Designing a minibinder against a DUF4329 domain-containing protein

The target is a DUF4329 domain-containing protein from Enterobacteriaceae: MFSPFIGPEKFSDPDTAALDALKKTNGQSICEDKEFAGLICMDNKKNYFATEANRGEEHESSPFDSPCPGSTVIATYHTHGAYSFGYADDFFSKRDVGVYEYNNVLGYLGTPGGEFKKTDKSGKELFSKKELTTVCRIHAN

The starting minibinder is: MSRDKINFDPDGTGEPTPETLRRIAADLSLSAADIALQLAVYLALPARPSPDRAGAIAEYERQLREVEAPMENPEAKREVLEKLRELASR

All structures and binding effects described here are inferred by computation, and none has been measured.

Round 1 changes binder Ile6 to Leu, and predicted affinity is about the same. Either residue in this loop makes a main-chain hydrogen bond with target Gly86 and rests against Tyr87 and Ala88, with leucine also leaning on Gly86. Swapping one aliphatic isomer for another apparently preserves what matters. The starting design remains the current lead.

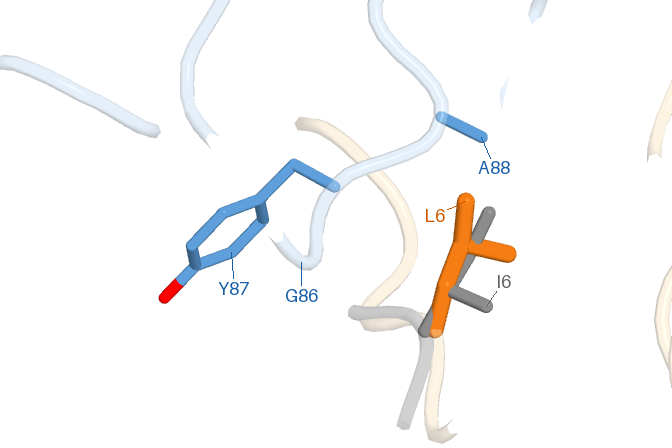
Ile6 to Leu beside target Gly86, Tyr87 and Ala88, with the old side chain gray, the new one orange and target residues blue. These views use one predicted model apiece and draw its polar contacts as dashes; a bond that most other predictions lack is treated as absent in the text.

Round 2 changes Leu28 to Glu in the binder's first helix, and the predicted effect is negative. Leucine only grazes target Lys94. A carboxylate might have paired with that lysine, but the variant cannot be placed reliably on the target. So slight an original contact does not explain the loss. Leu28 stays.

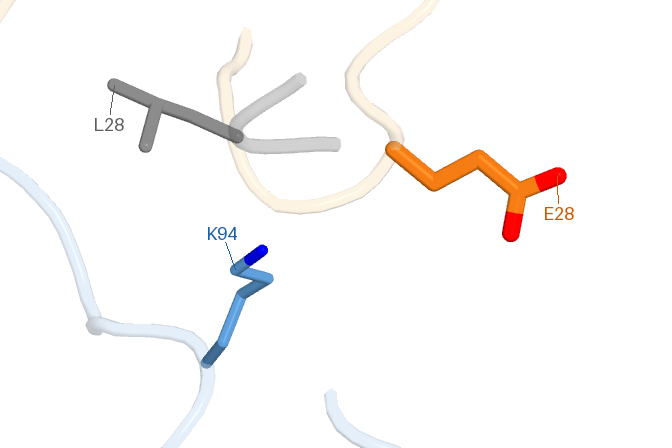
Leu28 to Glu near target Lys94, with the variant laid onto the earlier pose.

Round 3 changes Asp34 to Ala and Gln38 to Ala in the binder's second helix, and predicted affinity decreases. Both original residues lie against target Phe91. Binder Gln38 also touches target Ala88 and hydrogen-bonds to Asp90 and the Asp89 backbone. Methyl groups cannot supply those bonds and offer less surface, which may be why the pose becomes uncertain. The individual costs cannot be separated, and both changes are dropped.

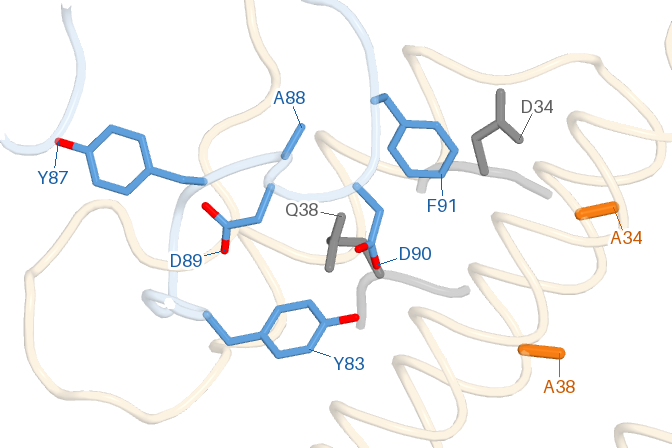
Asp34 to Ala and Gln38 to Ala, overlaid on the earlier pose near target Ala88, Asp89, Asp90 and Phe91.

In round 4, binder Arg3 to Leu with Lys83 to Arg is inferior by the score. Arg3, in the N-terminal loop, forms salt bridges with target Asp33 and Asp89 and hydrogen-bonds to the backbone of Glu58, His80 and Ala82. Binder Lys83, in the fourth helix, has no persistent contact here. The variant has no dependable pose and is discarded. Leucine in an acidic pocket is the likelier culprit, though that change is not isolated.

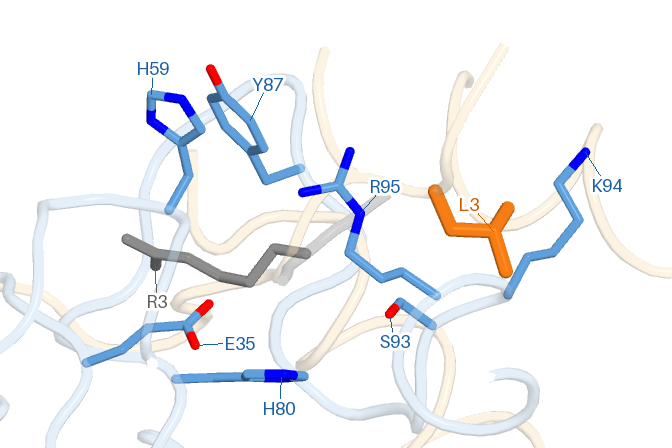
Arg3 to Leu, superposed on the earlier pose near target Glu35, His80 and Tyr87.

Round 5 combines binder Met1 to Arg with Arg3 to Phe, and the variant is predicted to bind more weakly. Met1 nestles among target Pro63, His78, Asp96, Val99 and Tyr100. The pair puts a charge where that partly hydrophobic patch lies and removes one from the acidic pocket. Either could hurt, but the binding mode is too uncertain to say, and neither is kept.

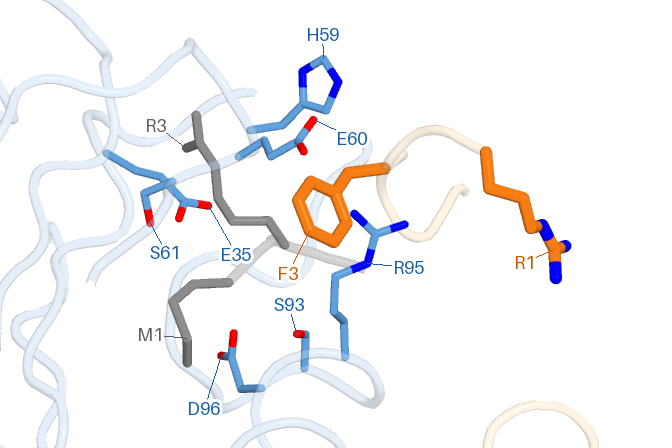
Met1 to Arg and Arg3 to Phe, laid onto the earlier pose near target Glu35, Ser61 and Asp96.

Round 6 brings binder Ser2 to Met and Arg3 to Asn, and predicted affinity is lower. Ser2 hydrogen-bonds through its backbone to target His80, Ser93 and Asp96, and through its hydroxyl to Ser93. Methionine lacks the hydroxyl, while asparagine lacks arginine's reach and charge. Both losses may contribute, although no convincing complex emerges to show how. The current lead stands.

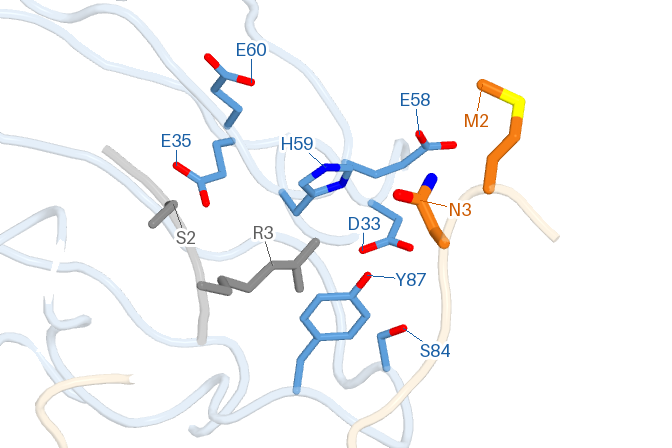
Ser2 to Met and Arg3 to Asn, overlaid on the earlier pose near target Asp33, Glu35 and Glu58.

Round 7 changes Pro49 to Glu in the binder's second helix, and predicted affinity increases. Neither residue holds a contact with the target. Elsewhere, binder Leu87 meets target Tyr83, binder Phe8 leaves target Phe85, and binder Gln38 gives up some contact with target Asp90. Replacing proline restores a backbone NH and may let the helix settle differently, but the contacts offer no clear explanation. This becomes the current lead.

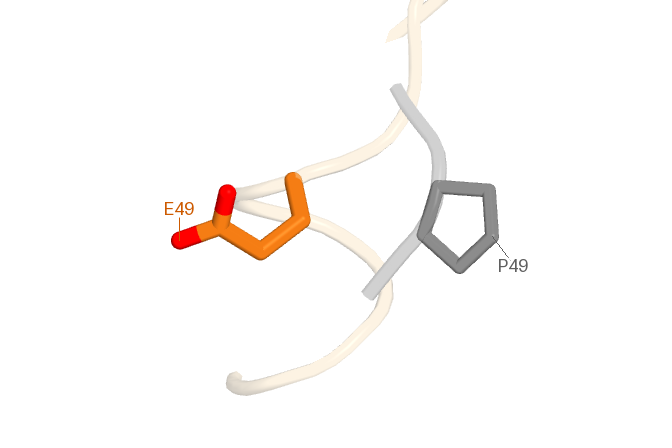
Pro49 to Glu, with the earlier binder laid onto the variant's pose and no target residue near enough to draw.

Round 8 pairs binder Arg3 to Glu with Glu72 to Pro, and the predicted effect is negative. Glu3 hydrogen-bonds to target His59 and still touches His80 and Tyr87, but the salt bridges are gone and its carboxylate sits close to target Glu35 and Asp89. Charge repulsion is a plausible cause. Binder loop position 72 has no lasting contact in either form, though proline could act indirectly. Both changes are set aside.

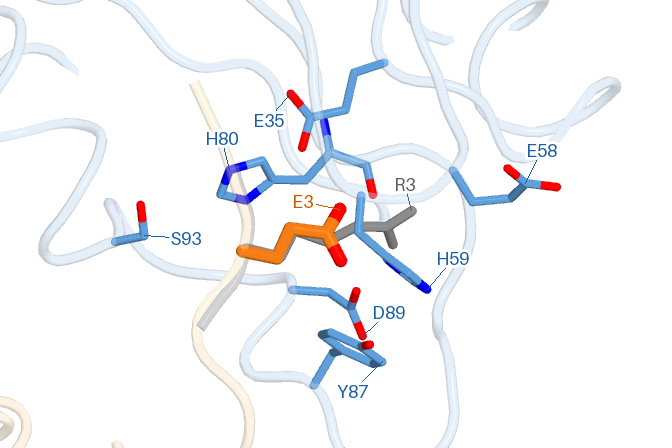
Arg3 to Glu among target Glu35, His59, His80, Tyr87 and Asp89.

In round 9, binder Arg3 to Glu comes with Leu87 to Trp, and predicted affinity is far lower. The charge reversal now coincides with a much bulkier residue in the fourth helix, where leucine rests on target Tyr83. The variant has no trustworthy pose, perhaps because separate parts of the interface are disturbed at once. It is not carried forward.

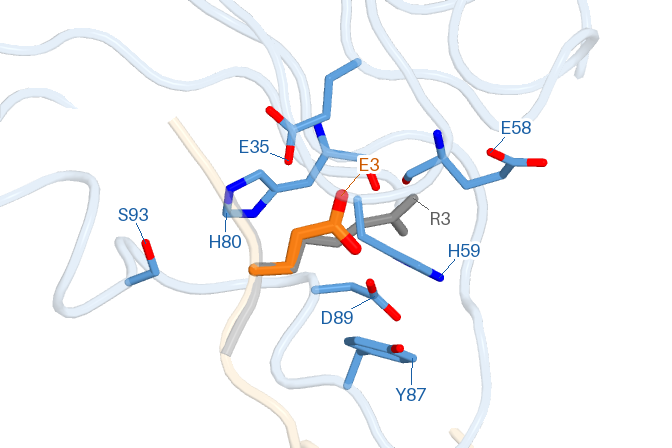
Arg3 to Glu, shown with target Glu35, Glu58, His80 and Asp89.

Round 10 takes binder Leu87 to Trp alone, which is inferior by the score. Tryptophan loses leucine's contact with target Tyr83 and finds no other, suggesting that the indole does not fit. Binder Tyr42 gains contact with target Tyr83, and binder Gln38 with target Asp90, evidently without compensating. This change probably contributes to the larger drop in round 9. Leu87 is retained.

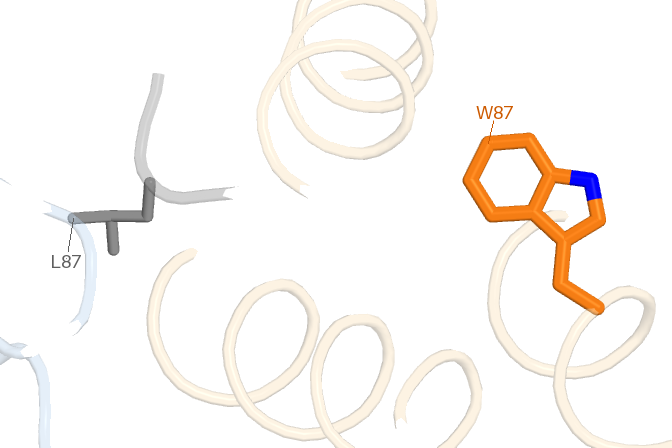
Leu87 to Trp, with the earlier binder laid onto the variant's pose and no target residue within drawing range.

Round 11 changes binder Pro46 to Gln and Asn73 to Asp, and the result is predicted to bind more tightly. Pro46 sits against target Phe85, which glutamine merely brushes, and binder loop position 73 has no stable contact before or after. Contacts therefore do not account for the gain. Removing another proline may help the second helix, but Asp73 could matter too. Both enter the current lead.

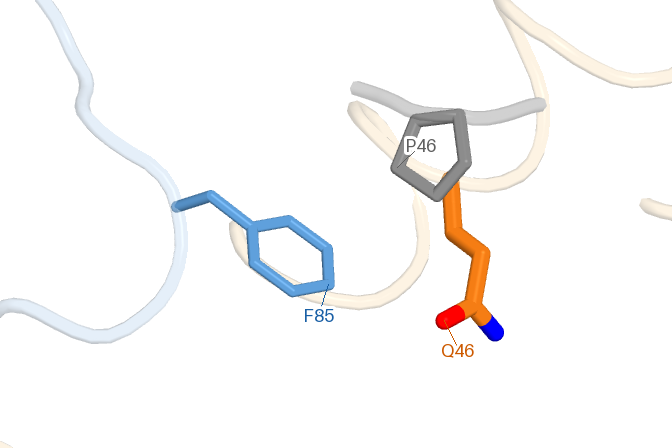
Pro46 to Gln beside target Phe85.

With binder Met1 to Lys and Val80 to Ala in round 12, predicted affinity is higher. Lys1 leaves methionine's patch to form a salt bridge with target Asp33, hydrogen-bond to Ser84 and lie along Tyr87. Binder Ser2 gains a hydrogen bond to target Glu35 while shedding contacts with His80 and Arg95 and its hydroxyl bond to Ser93. Another cation seems to suit this acidic region, though binder Ala80, which like valine makes no sustained contact from the fourth helix, may contribute. Both changes are kept.

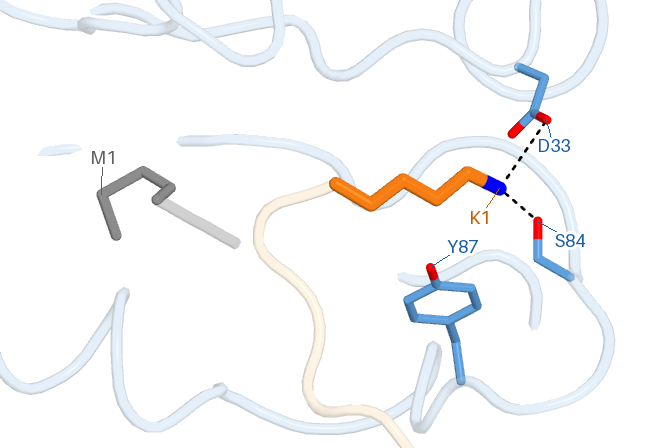
Met1 to Lys near target Asp33, Ser84 and Tyr87, with the earlier binder laid onto the variant's pose.

Round 13 changes binder Asp4 to Gln and Asp27 to Tyr, and predicted affinity decreases. Gln4 preserves the loop's contacts with target Ala88, Ser93 and Lys94. In the binder's first helix, Tyr27 replaces a salt bridge to target Lys94 with packing and a backbone hydrogen bond. Binder Arg3 also loses its salt bridge to target Glu35. Poorer charge pairing may explain the result, and neither change survives.

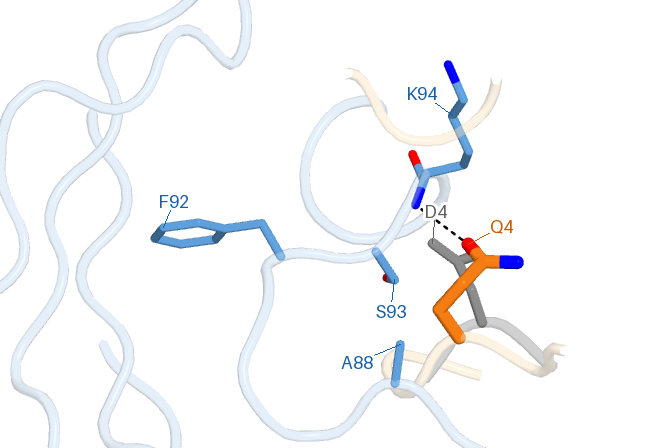
Asp4 to Gln with target Ala88, Phe92, Ser93 and Lys94.

Round 14 combines binder Lys1 to Met with Lys83 to Leu, and the predicted effect is negative. Methionine returns to its old patch, giving up target Asp33, Ser84 and Tyr87, and binder Ser2 resumes its earlier contacts. In the current lead, binder Lys83 hydrogen-bonds to target Tyr83 and lies against it, whereas leucine scarcely reaches it. Either loss could be responsible, and both lysines stay.

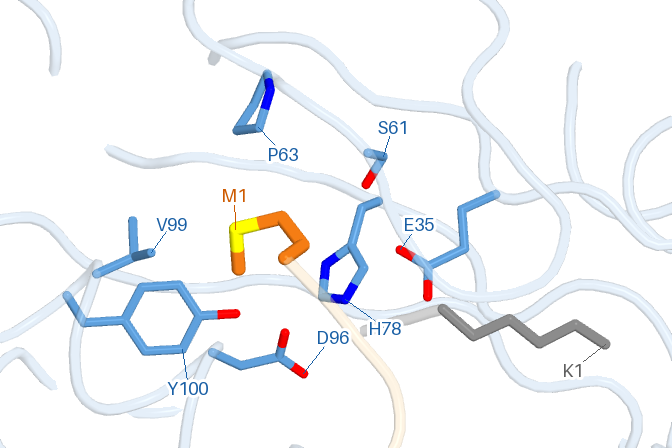
Lys1 to Met near target Pro63, His78, Val99 and Tyr100, with the earlier binder laid onto the variant's pose.

Round 15 changes binder Gln38 to Arg, and this variant is predicted to bind much more weakly. Glutamine hydrogen-bonds to the backbone of target Tyr87 and fits against Ala88 and Phe91, while arginine keeps only Phe91. Binder Leu45 also leaves target Ser84, and a new salt bridge from binder Lys83 to target Asp90 fails to compensate. Arginine is probably too long to sit so close to the target's main chain. Gln38 remains.

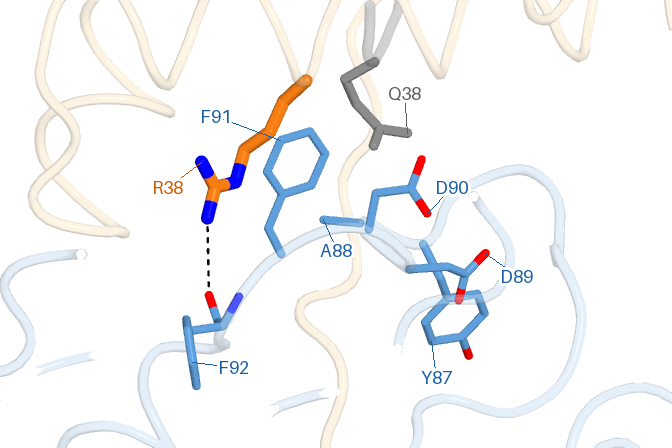
Gln38 to Arg alongside target Tyr87 through Phe92.

In round 16, binder Lys5 to Pro with Lys83 to Leu is inferior by the score. Proline keeps the loop's contact with target Tyr87, but binder Leu83 again loses the hydrogen bond and most contact with target Tyr83, and binder Gln38 slips off target Ala88. Together with round 14, this casts suspicion on Leu83, although proline's rigidity may also cost something. Neither change is adopted.

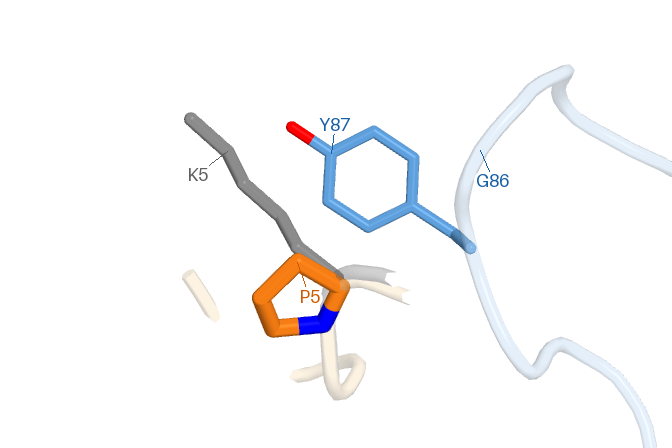
Lys5 to Pro beside target Gly86 and Tyr87.

The best design is the round 12 variant, far superior to the start by the score and with a confidently predicted interface. It carries Met1 to Lys, Pro46 to Gln, Pro49 to Glu, Asn73 to Asp and Val80 to Ala: KSRDKINFDPDGTGEPTPETLRRIAADLSLSAADIALQLAVYLALQARESPDRAGAIAEYERQLREVEAPMEDPEAKREALEKLRELASR

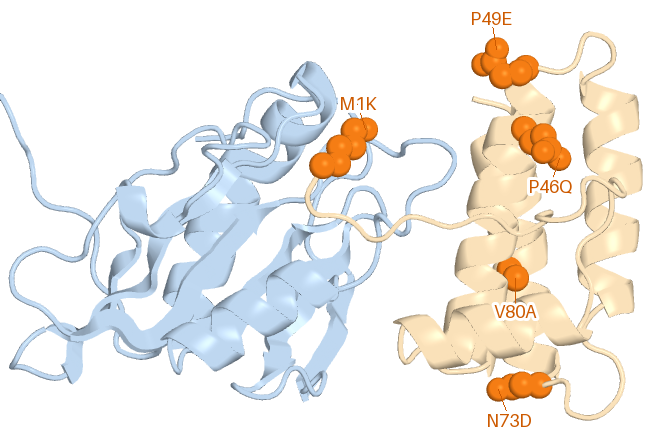
The whole final complex, with the target pale blue, the binder pale orange and side chains that differ from the start as orange spheres.

The predictions favor a binder whose N-terminal loop brings positive charge to target Asp33, Glu35 and Asp89. Binder Arg3 is central, with Lys1 a likely helper. Every variant replacing Arg3 has lower predicted affinity, though each carries a second change. Binder residues 4 and 6 pair their backbones with target Ala88 and Gly86, and position 6 accepts either isoleucine or leucine. An acid at binder position 27 complements target Lys94.

Along the helices, the models favor glutamine at binder position 38, against the target's backbone and Phe91. They cover target Tyr83 with the binder's aliphatic Val41, Leu45 and Leu87, plus Lys83, which can both pack and hydrogen-bond. They also prefer glutamate to proline at binder position 49, despite its lack of direct contact. They argue against arginine at binder position 38, tryptophan at 87 and glutamate at 28, and, from paired changes, against neutral or acidic residues at 3 and leucine at 83.